# Side-chain edits to a minibinder against the methanesulfonate monooxygenase small subunit

Target, the bacterial methanesulfonate monooxygenase small subunit: MESPQTIEALIYKSCLILDDKDFDGYLGLCDTAFHYSVSTYNPEIRKDMIWLEHDLEGMKTLFSNLSKHNSNYYPLSRRARIYVVEKLEDGLKTKVTSALQVFRTSLDGGVTELFAMGKMIDVVQMYDEGLKFLDRNIRLEARMLGFGFHIPF

Starting binder, 69 residues: GAEAMIRRARRQYMKFYRSNLAGFKEYLREDLAGLSEAEKQERVEKFEAMMDKSLERFMRDYRAALREQ

The two are predicted to dock like this:
Amino acid sequence: MESPQTIEALIYKSCLILDDKDFDGYLGLCDTAFHYSVSTYNPEIRKDMIWLEHDLEGMKTLFSNLSKHNSNYYPLSRRARIYVVEKLEDGLKTKVTSALQVFRTSLDGGVTELFAMGKMIDVVQMYDEGLKFLDRNIRLEARMLGFGFHIPF
Amino acid sequence: GAEAMIRRARRQYMKFYRSNLAGFKEYLREDLAGLSEAEKQERVEKFEAMMDKSLERFMRDYRAALREQ
Repeated sequence: MESPQTIEALIYKSCLILDDKDFDGYLGLCDTAFHYSVSTYNPEIRKDMIWLEHDLEGMKTLFSNLSKHNSNYYPLSRRARIYVVEKLEDGLKTKVTSALQVFRTSLDGGVTELFAMGKMIDVVQMYDEGLKFLDRNIRLEARMLGFGFHIPF
Repeated sequence: GAEAMIRRARRQYMKFYRSNLAGFKEYLREDLAGLSEAEKQERVEKFEAMMDKSLERFMRDYRAALREQ
């Protein structure tokens, strides 16, 4: 089996392989209809605003601009904790809400700092080969723009 | 007024835009050593094109949200 059979295995594998910059592996966990977005709450209009979004082809383009073979200059470490798992009304899709913290360790290895924090909201579906992502929304808690936002969360 | 809010939203997005671009350029300098300057420039232009499309969608959505207020 090429894809995880459980929600926890899928979510945590996705974080590990992104930490390893294994972008082909990450795309392998995604359905052909995959959609990715980054959003924040805008209090002036009292609505969530999407800052970035990609379909699967857009994700492939983004990753082609990011070498997976390159250095450990900016190692990110993702920590996800699943809070809520809820099957959707169609009986096929499952919505998974996780807390997400992303840490960054400096080039010299001396400082690890919080880089981003928010909720990771996934929609997944089971296939013959295992679970796949249909949607990932990263809902950031703060609007602070840190170095390295060019890399998917 | 609405125009001032739109200008502020664009300025906020541009901070995000510049941060992403700066991070991407640093990534290219450190992580993709061995690329020619022309290859690096091509990757920067593709990245900017993606960010430009995201900016357009953000501003369109923001204007639409204001009209609903």

The site spans the target's strand residues around Met49 to His54, a helix carrying Leu62 and Asn65, and loops around Ile45, Tyr73 and Phe149. The binder covers it with two helices. Nothing here was measured: the structures and the effects on binding are all computational predictions.

## 1. Positions 20, 46 and 50

With Asn20→Gln in the first helix and Lys46→Arg and Met50→Leu in the second, the design ranks higher than the start. Asn20 rested against target Phe149, whereas the longer Gln hydrogen-bonds to the backbone of target Phe147 and Gly148. Lys46 only grazed target Asn65, but Arg hydrogen-bonds to it and lies against target Thr61. Leu50 keeps methionine's contacts with target His54 and Leu62 and adds target Gly58 and Thr61.

Any of these closer fits could explain the gain. All three edits carry forward into the running best.

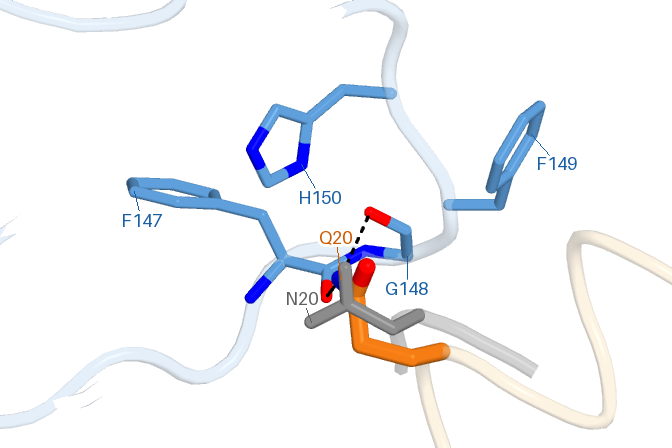
Asn20→Gln beside target Phe147, Gly148 and Phe149, with the old side chain in gray, the new one in orange and the target's residues in blue. Throughout, dashed lines are the polar contacts of just the one model drawn; only those that persist from model to model count as bonds in the text.

## 2. Positions 31, 46 and 65

Asp31→Glu, Arg46→Gln and Ala65→Gly leave the rank about where it was. At the end of the first helix, Glu31 preserves aspartate's hydrogen bond to target Ser71 and its contact with target Tyr73. In the second helix, Gln46 stays against target Thr61 but loses the bond to target Asn65, and Gly65 gives up most of alanine's contact with target Ile45 and Lys47. These contacts appear dispensable, and the running best stands.

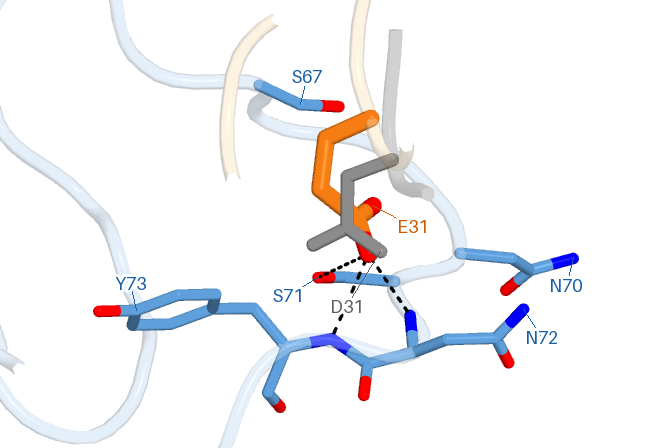
Asp31→Glu near target Ser71, Asn72 and Tyr73.

## 3. Positions 16 and 43

The pair Phe16→Trp and Arg43→Lys ranks lower. In the first helix, Trp16 meets the same hydrophobic target residues as Phe: Trp51, Leu52 and Leu145. In the second, Lys43 moves arginine's backbone hydrogen bond from target Asn65 to target Ser64. Binder Ser19 and Gln20 both lose their bonds to target Phe147, so the larger ring may disturb the neighbouring loop, though the lysine could also be responsible.

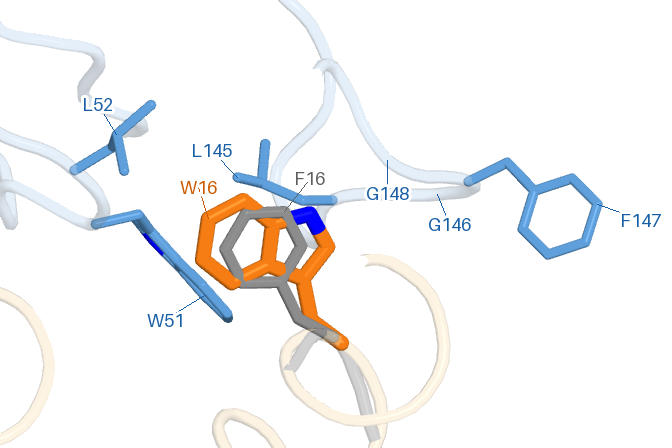
Phe16→Trp against target Trp51, Leu52 and Leu145.

## 4. Positions 24 and 43

Phe24→Gln with Arg43→Trp also ranks below the running best. Phe24, in the first helix, lay against target Asn65 and Phe149, while Gln instead hydrogen-bonds to target Asn65 and the backbone of target His150. Trp43 replaces arginine's bond to target Asn65 with bonds to target Thr61 and Ser64. The new polar contacts may not repay the loss of aromatic packing, particularly as binder Gln20 also lets go of target Phe147 and Gly148.

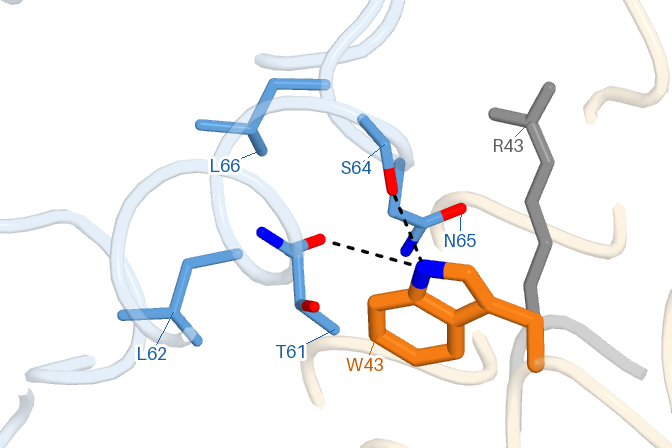
Arg43→Trp alongside target Thr61, Ser64 and Asn65.

## 5. Positions 20, 24 and 26

Three first-helix edits, Gln20→Ser, Phe24→Tyr and Glu26→Met, lower the rank. The short Ser20 bonds to the backbone of target Phe149 in place of target Phe147 and Gly148. Tyr24 hydrogen-bonds to target Asn65, and its ring shifts from target Phe149 to target His150. Met26 just brushes target Tyr73, where Glu had no steady partner. Binder Tyr27 also leaves target Phe149, so looser packing around that ring is a plausible cost.

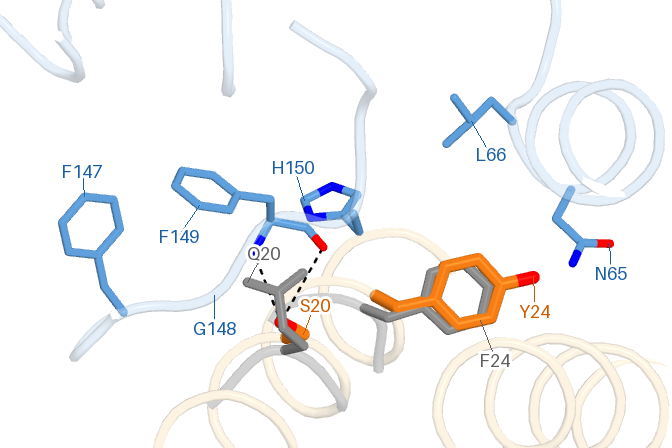
Gln20→Ser and Phe24→Tyr near target Asn65, Gly148, Phe149 and His150.

## 6. Positions 50, 62 and 69

A lower rank follows Leu50→Met, Tyr62→Phe and Gln69→Arg. Back at methionine, position 50 keeps target His54 but loses target Gly58, Thr61 and Leu62. Late in the second helix, Phe62 covers target Ile45 and Met49 just as Tyr did. At the binder's C-terminus, Arg69 moves glutamine's backbone bond from target Ile45 to target Glu44 and brings a positive charge near the target's Arg46. Thinner packing at 50 and charge repulsion at 69 are the likelier causes.

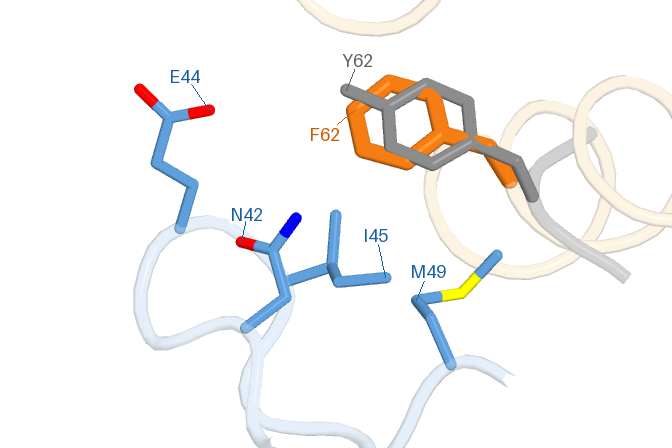
Tyr62→Phe beside target Glu44, Ile45 and Met49.

## 7. Positions 26 and 54

Glu26→Met together with Ser54→Lys ranks far lower. Met26 again makes only glancing contact with target Tyr73. Lys54, midway along the second helix, retains serine's contact with target Leu52 and its bond to the backbone of target Glu53. Further off, binder Gln20 and Arg43 lose their backbone hydrogen bonds to the target. A long, charged side chain may fit poorly where a small one sat against the strand, but the local contacts do not explain so large a drop.

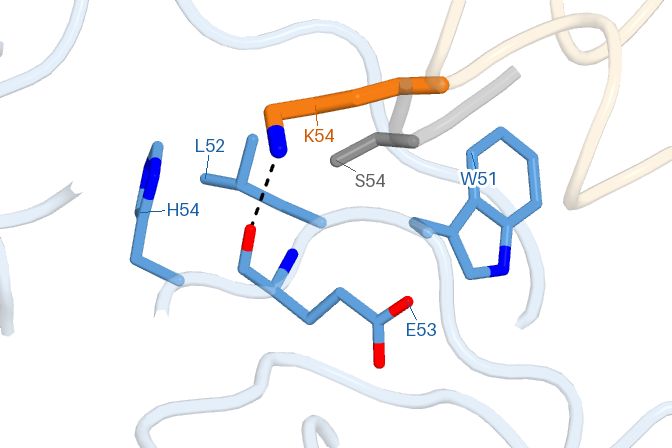
Ser54→Lys next to target Leu52, Glu53 and His54.

## 8. Positions 16 and 30

The variant carrying Phe16→Asp and Glu30→Asn ranks lower. Asp16 stays near target Trp51 and Leu145 and bonds to the backbone of target Leu145 and Gly146, but loses target Leu52, as does binder Met51. Asn30, late in the first helix, comes faintly within reach of target Leu107, where Glu had no stable contact. Replacing a ring with a carboxylate in a hydrophobic patch probably costs more than the new bonds return.

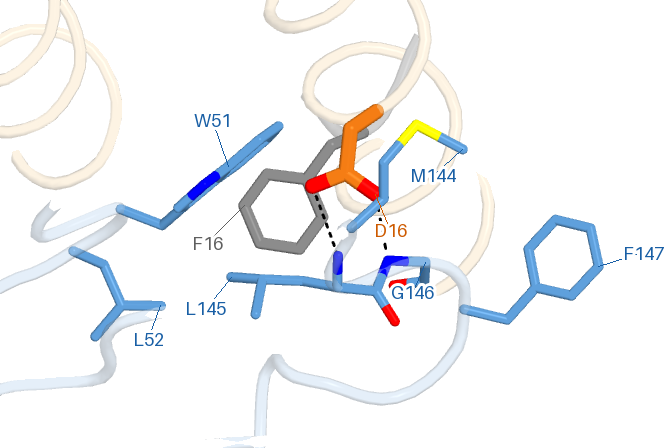
Phe16→Asp among target Trp51, Leu52, Leu145 and Gly146.

## 9. Positions 30 and 55

Glu30→Ile and Leu55→Met move the design higher. Where Glu30 had no lasting contact, Ile nestles against target Asn72, Tyr73 and Leu107, a surface whose ring and aliphatic side chain suit a branched hydrophobic partner. Position 55, in the second helix, has no steady target contact as either residue. Ile30 is therefore the likelier source of the gain, although it is not tested alone. Both edits join the running best.

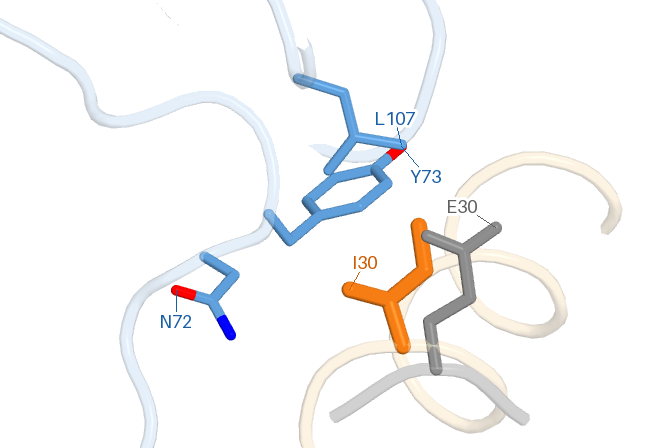
Glu30→Ile facing target Asn72, Tyr73 and Leu107.

## 10. Positions 50 and 57

Leu50→Lys and Arg57→His, both in the second helix, rank lower than the updated running best. Lys50 trades leucine's packing against target His54, Thr61 and Leu62 for a bond to the backbone of target Glu53. His57, shorter and mostly neutral, loses arginine's salt bridge to that glutamate and hardly reaches it. Binder Phe47 and Ser54 lose contacts as well. Either the lost hydrophobic fit or the broken charge pair could account for the result.

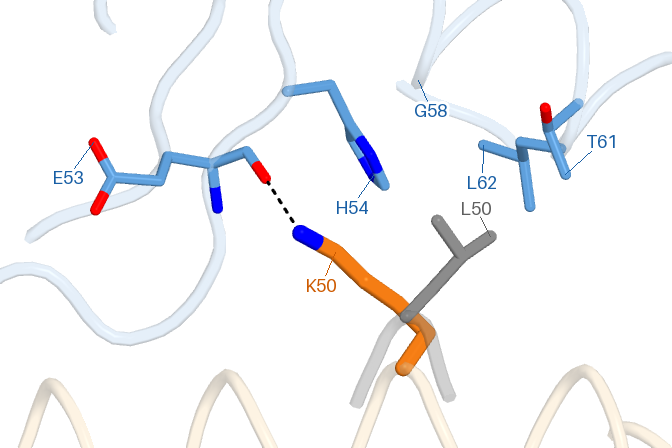
Leu50→Lys near target Glu53, His54, Thr61 and Leu62.

## 11. Positions 24 and 62

Combining Phe24→Leu with Tyr62→Phe gives a lower rank. Leu24 scarcely reaches target Asn65 and Phe149, which the ring had covered. Phe62 holds target Ile45 and Met49 but lacks the hydroxyl that, in this running best, bonds to target Glu44. Binder Ile30 also slips off target Asn72 and Leu107, suggesting that the ring at 24 helps seat the far end of the first helix.

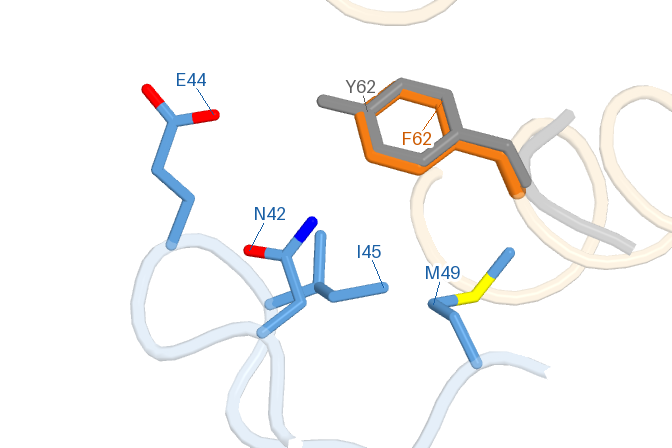
Tyr62→Phe with target Glu44, Ile45 and Met49 around it.

## 12. Positions 24 and 62

When Phe24→Leu is paired with Tyr62→Arg, the design ranks far lower. The binder adopts a different pose, with Leu24 moving from target Asn65 and Phe149 to target Trp51. Arg62 keeps none of tyrosine's contacts with target Glu44, Ile45 and Met49. This variant differs from trial 11 only at position 62, so Arg in place of Phe accounts for the further decline, probably because the hydrophobic patch needs a ring to cover it.

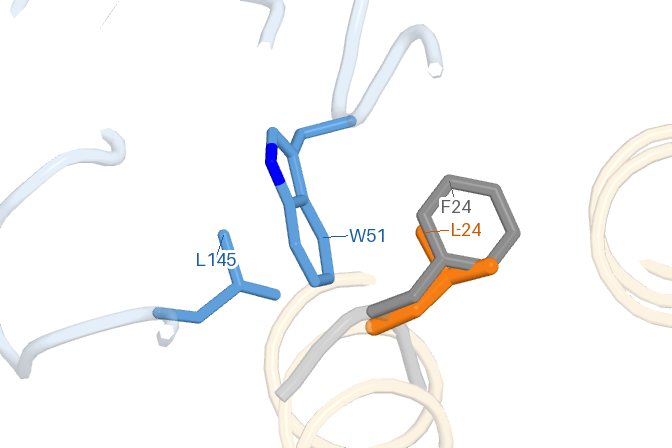
Phe24→Leu near target Trp51 and Leu145, with the old binder laid onto the new pose.

## 13. Positions 24 and 26

Phe24→Ser and Glu26→Asp rank far below the running best. Ser24 hydrogen-bonds to target Asn65 but leaves target Phe149 behind. Glu26 lies against target Tyr73 in the running best, and the shorter Asp has no steady contact. Binder Tyr27, Ile30 and Asp31 also lose interactions with target Ser67, Leu107 and Asn72, respectively. Shrinking both side chains seems to loosen this whole stretch of helix.

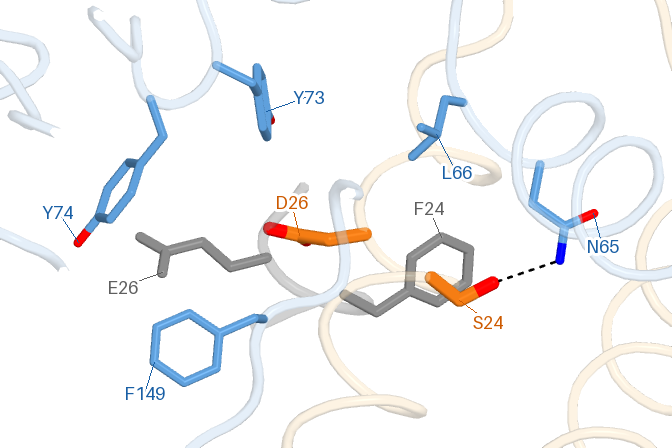
Phe24→Ser and Glu26→Asp near target Asn65, Tyr73 and Phe149.

## 14. Positions 43 and 58

With Arg43→Glu and Phe58→Glu in the second helix, the rank is far lower. The variant has no reliably predicted placement, so its contacts cannot be read. Arg43 had bonded to the backbone of target Asn65, and Phe58 had covered target Met49 and Trp51. Glutamate can neither donate arginine's hydrogen bond nor replace a hydrophobic ring, and either change could unsettle the complex.

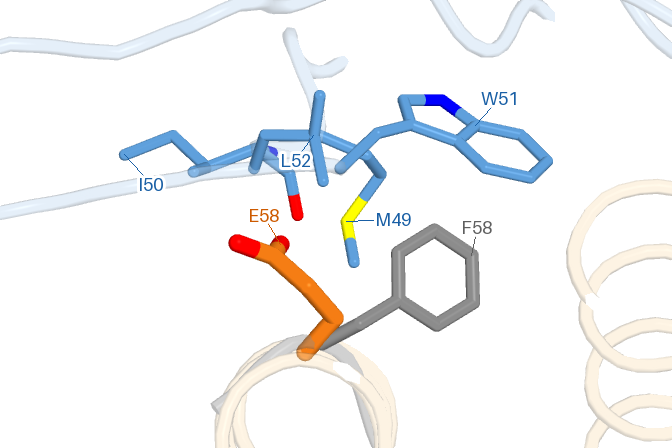
Phe58→Glu near target Met49 and Trp51, with the variant laid onto the earlier design's pose.

## 15. Positions 31 and 69

Asp31→Glu and Gln69→Leu make little difference to the rank. Glu31 retains aspartate's bonds to the backbone of target Asn72 and Tyr73, with somewhat less packing. Leu69 exchanges glutamine's hydrogen bonds to target Ile45 and Arg46 for nonpolar contact with that isoleucine. As in trial 2, either acid seems to serve at 31, and the terminus appears tolerant of an uncharged replacement. Neither edit is kept.

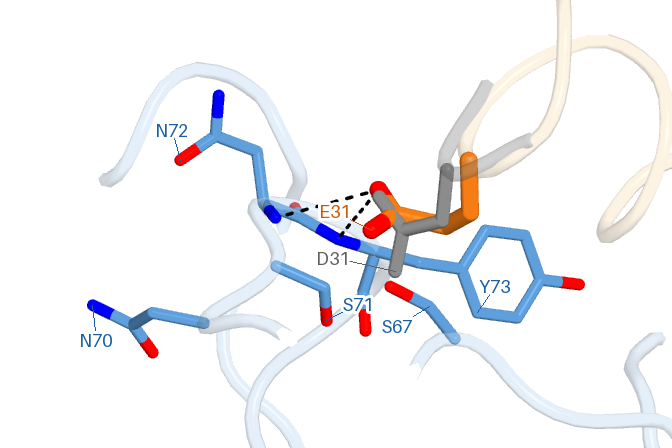
Asp31→Glu beside target Ser71, Asn72 and Tyr73.

## 16. Positions 12, 19 and 62

The rank is essentially unchanged by Gln12→Ala, Ser19→Arg and Tyr62→Phe. In the first helix, position 12 only skims target Trp51 as either residue. Arg19 replaces serine's backbone bonds to target Gly146, Phe147 and Gly148 with a bond to target Leu145. Phe62 again keeps its packing and loses the bond to target Glu44. Unless the other edits compensate, the hydroxyl matters little, which points to Leu24 as the main cost in trial 11. The running best stays.

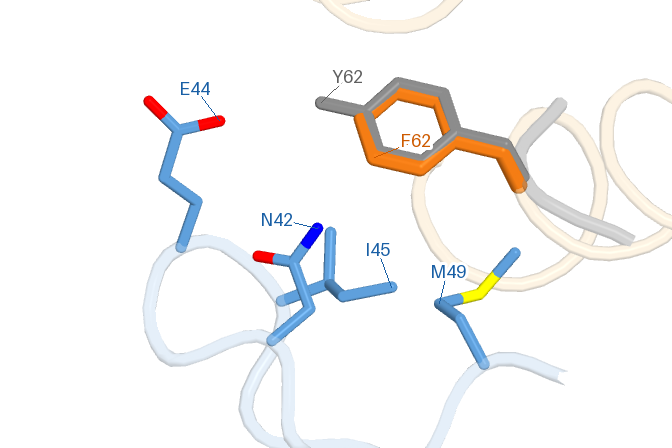
Tyr62→Phe against target Ile45 and Met49, with target Glu44 nearby.

## 17. Positions 24, 42 and 62

Phe24→Leu, Glu42→Ala and Tyr62→Phe together rank lower. Leu24 makes no steady contact where the ring met target Asn65 and Phe149. Position 42, in the second helix, has no stable target partner before or after, and Phe62 behaves as in trial 16. Binder Glu26 and Ile30 lose their contacts with target Tyr73 and Asn72, respectively, again suggesting that Phe24 supports its neighbours.

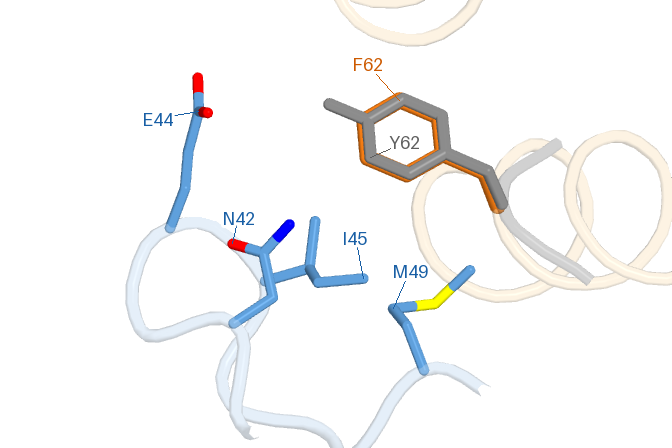
Tyr62→Phe in the region of target Glu44, Ile45 and Met49.

## 18. Positions 20 and 24

A far lower rank results from Gln20→Tyr and Phe24→Ile. Gln20 only lightly touches target Gly148, Phe149 and His150 in the running best, while the bulky Tyr presses against target Leu52 and His150. Ile24 also turns to target His150, abandoning target Asn65 and Phe149. Binder Ile30 comes away from target Asn72 and Leu107. A ring at 20 evidently does not make up for the one removed at 24, and it may displace the helix.

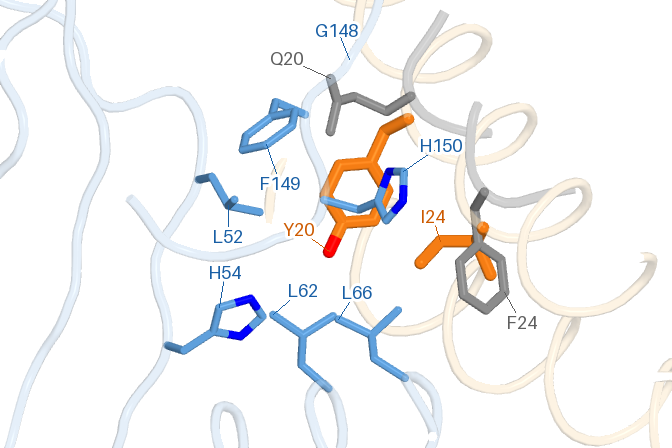
Gln20→Tyr and Phe24→Ile among target Leu52, Phe149 and His150.

## 19. Positions 8, 16 and 24

Arg8→Lys, Phe16→Lys and Phe24→His, all in the first helix, rank far lower. The prediction settles on no dependable binding arrangement. Previously, Arg8 formed a salt bridge with target Glu44, Phe16 covered target Trp51 and Leu52, and Phe24 met target Asn65 and Phe149. Lys8 preserves the charge, so replacing both hydrophobic rings with charged or polar groups is the more probable cause.

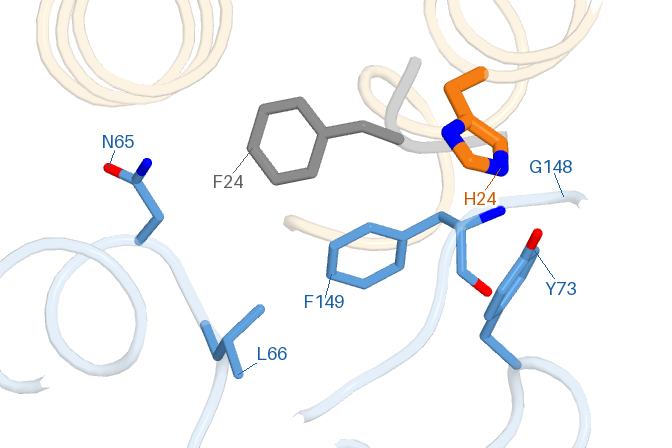
Phe24→His near target Asn65 and Phe149, with the variant laid onto the earlier design's pose.

## The final design

The best design overall comes from trial 9 and carries Asn20→Gln, Glu30→Ile, Lys46→Arg, Met50→Leu and Leu55→Met. It ranks higher than the start, and its interface is predicted with confidence.

Final binder: GAEAMIRRARRQYMKFYRSQLAGFKEYLRIDLAGLSEAEKQERVERFEALMDKSMERFMRDYRAALREQ

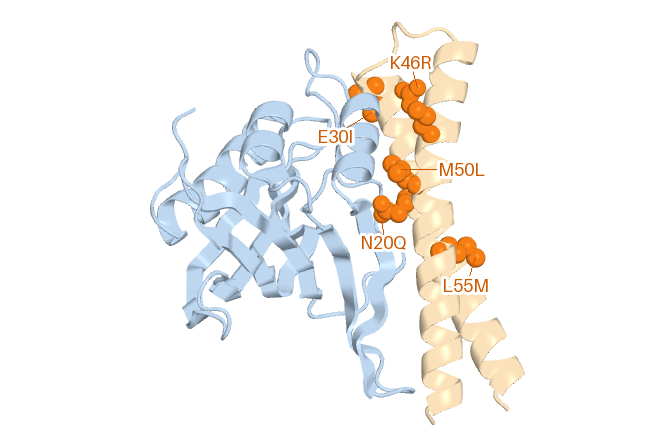
The whole final complex, with the target in pale blue, the binder in pale orange and the side chains that differ from the start as orange spheres.

## What this target wants from a binder

The predictions favor aromatic anchors on both helices: Phe16 over target Trp51 and Leu52, Phe24 against target Asn65 and Phe149, Phe58 over target Met49 and Trp51, and Tyr or Phe at 62 over target Ile45 and Met49. The case for Phe24 is the most consistent, since every variant replacing it ranks lower, though each includes other edits. Branched hydrophobic side chains are favored at 30, facing target Tyr73 and Leu107, and at 50, facing target His54, Thr61 and Leu62.

Around these, the best-ranked design has Gln at 20, a small Ser at 54, and arginines at 8, 43 and 57 that meet target Glu44, Asn65 and Glu53. Binder Tyr13 and Tyr27 also contribute contacts but are never varied. Positions 12, 19, 31, 46 and 65 appear more forgiving.

The predictions argue against charged residues at the aromatic anchors or at 50, and against giving up a ring to gain hydrogen bonds. More tentatively, they disfavor extra bulk at 16, 20 and 54, and a positive charge at 69 beside the target's Arg46.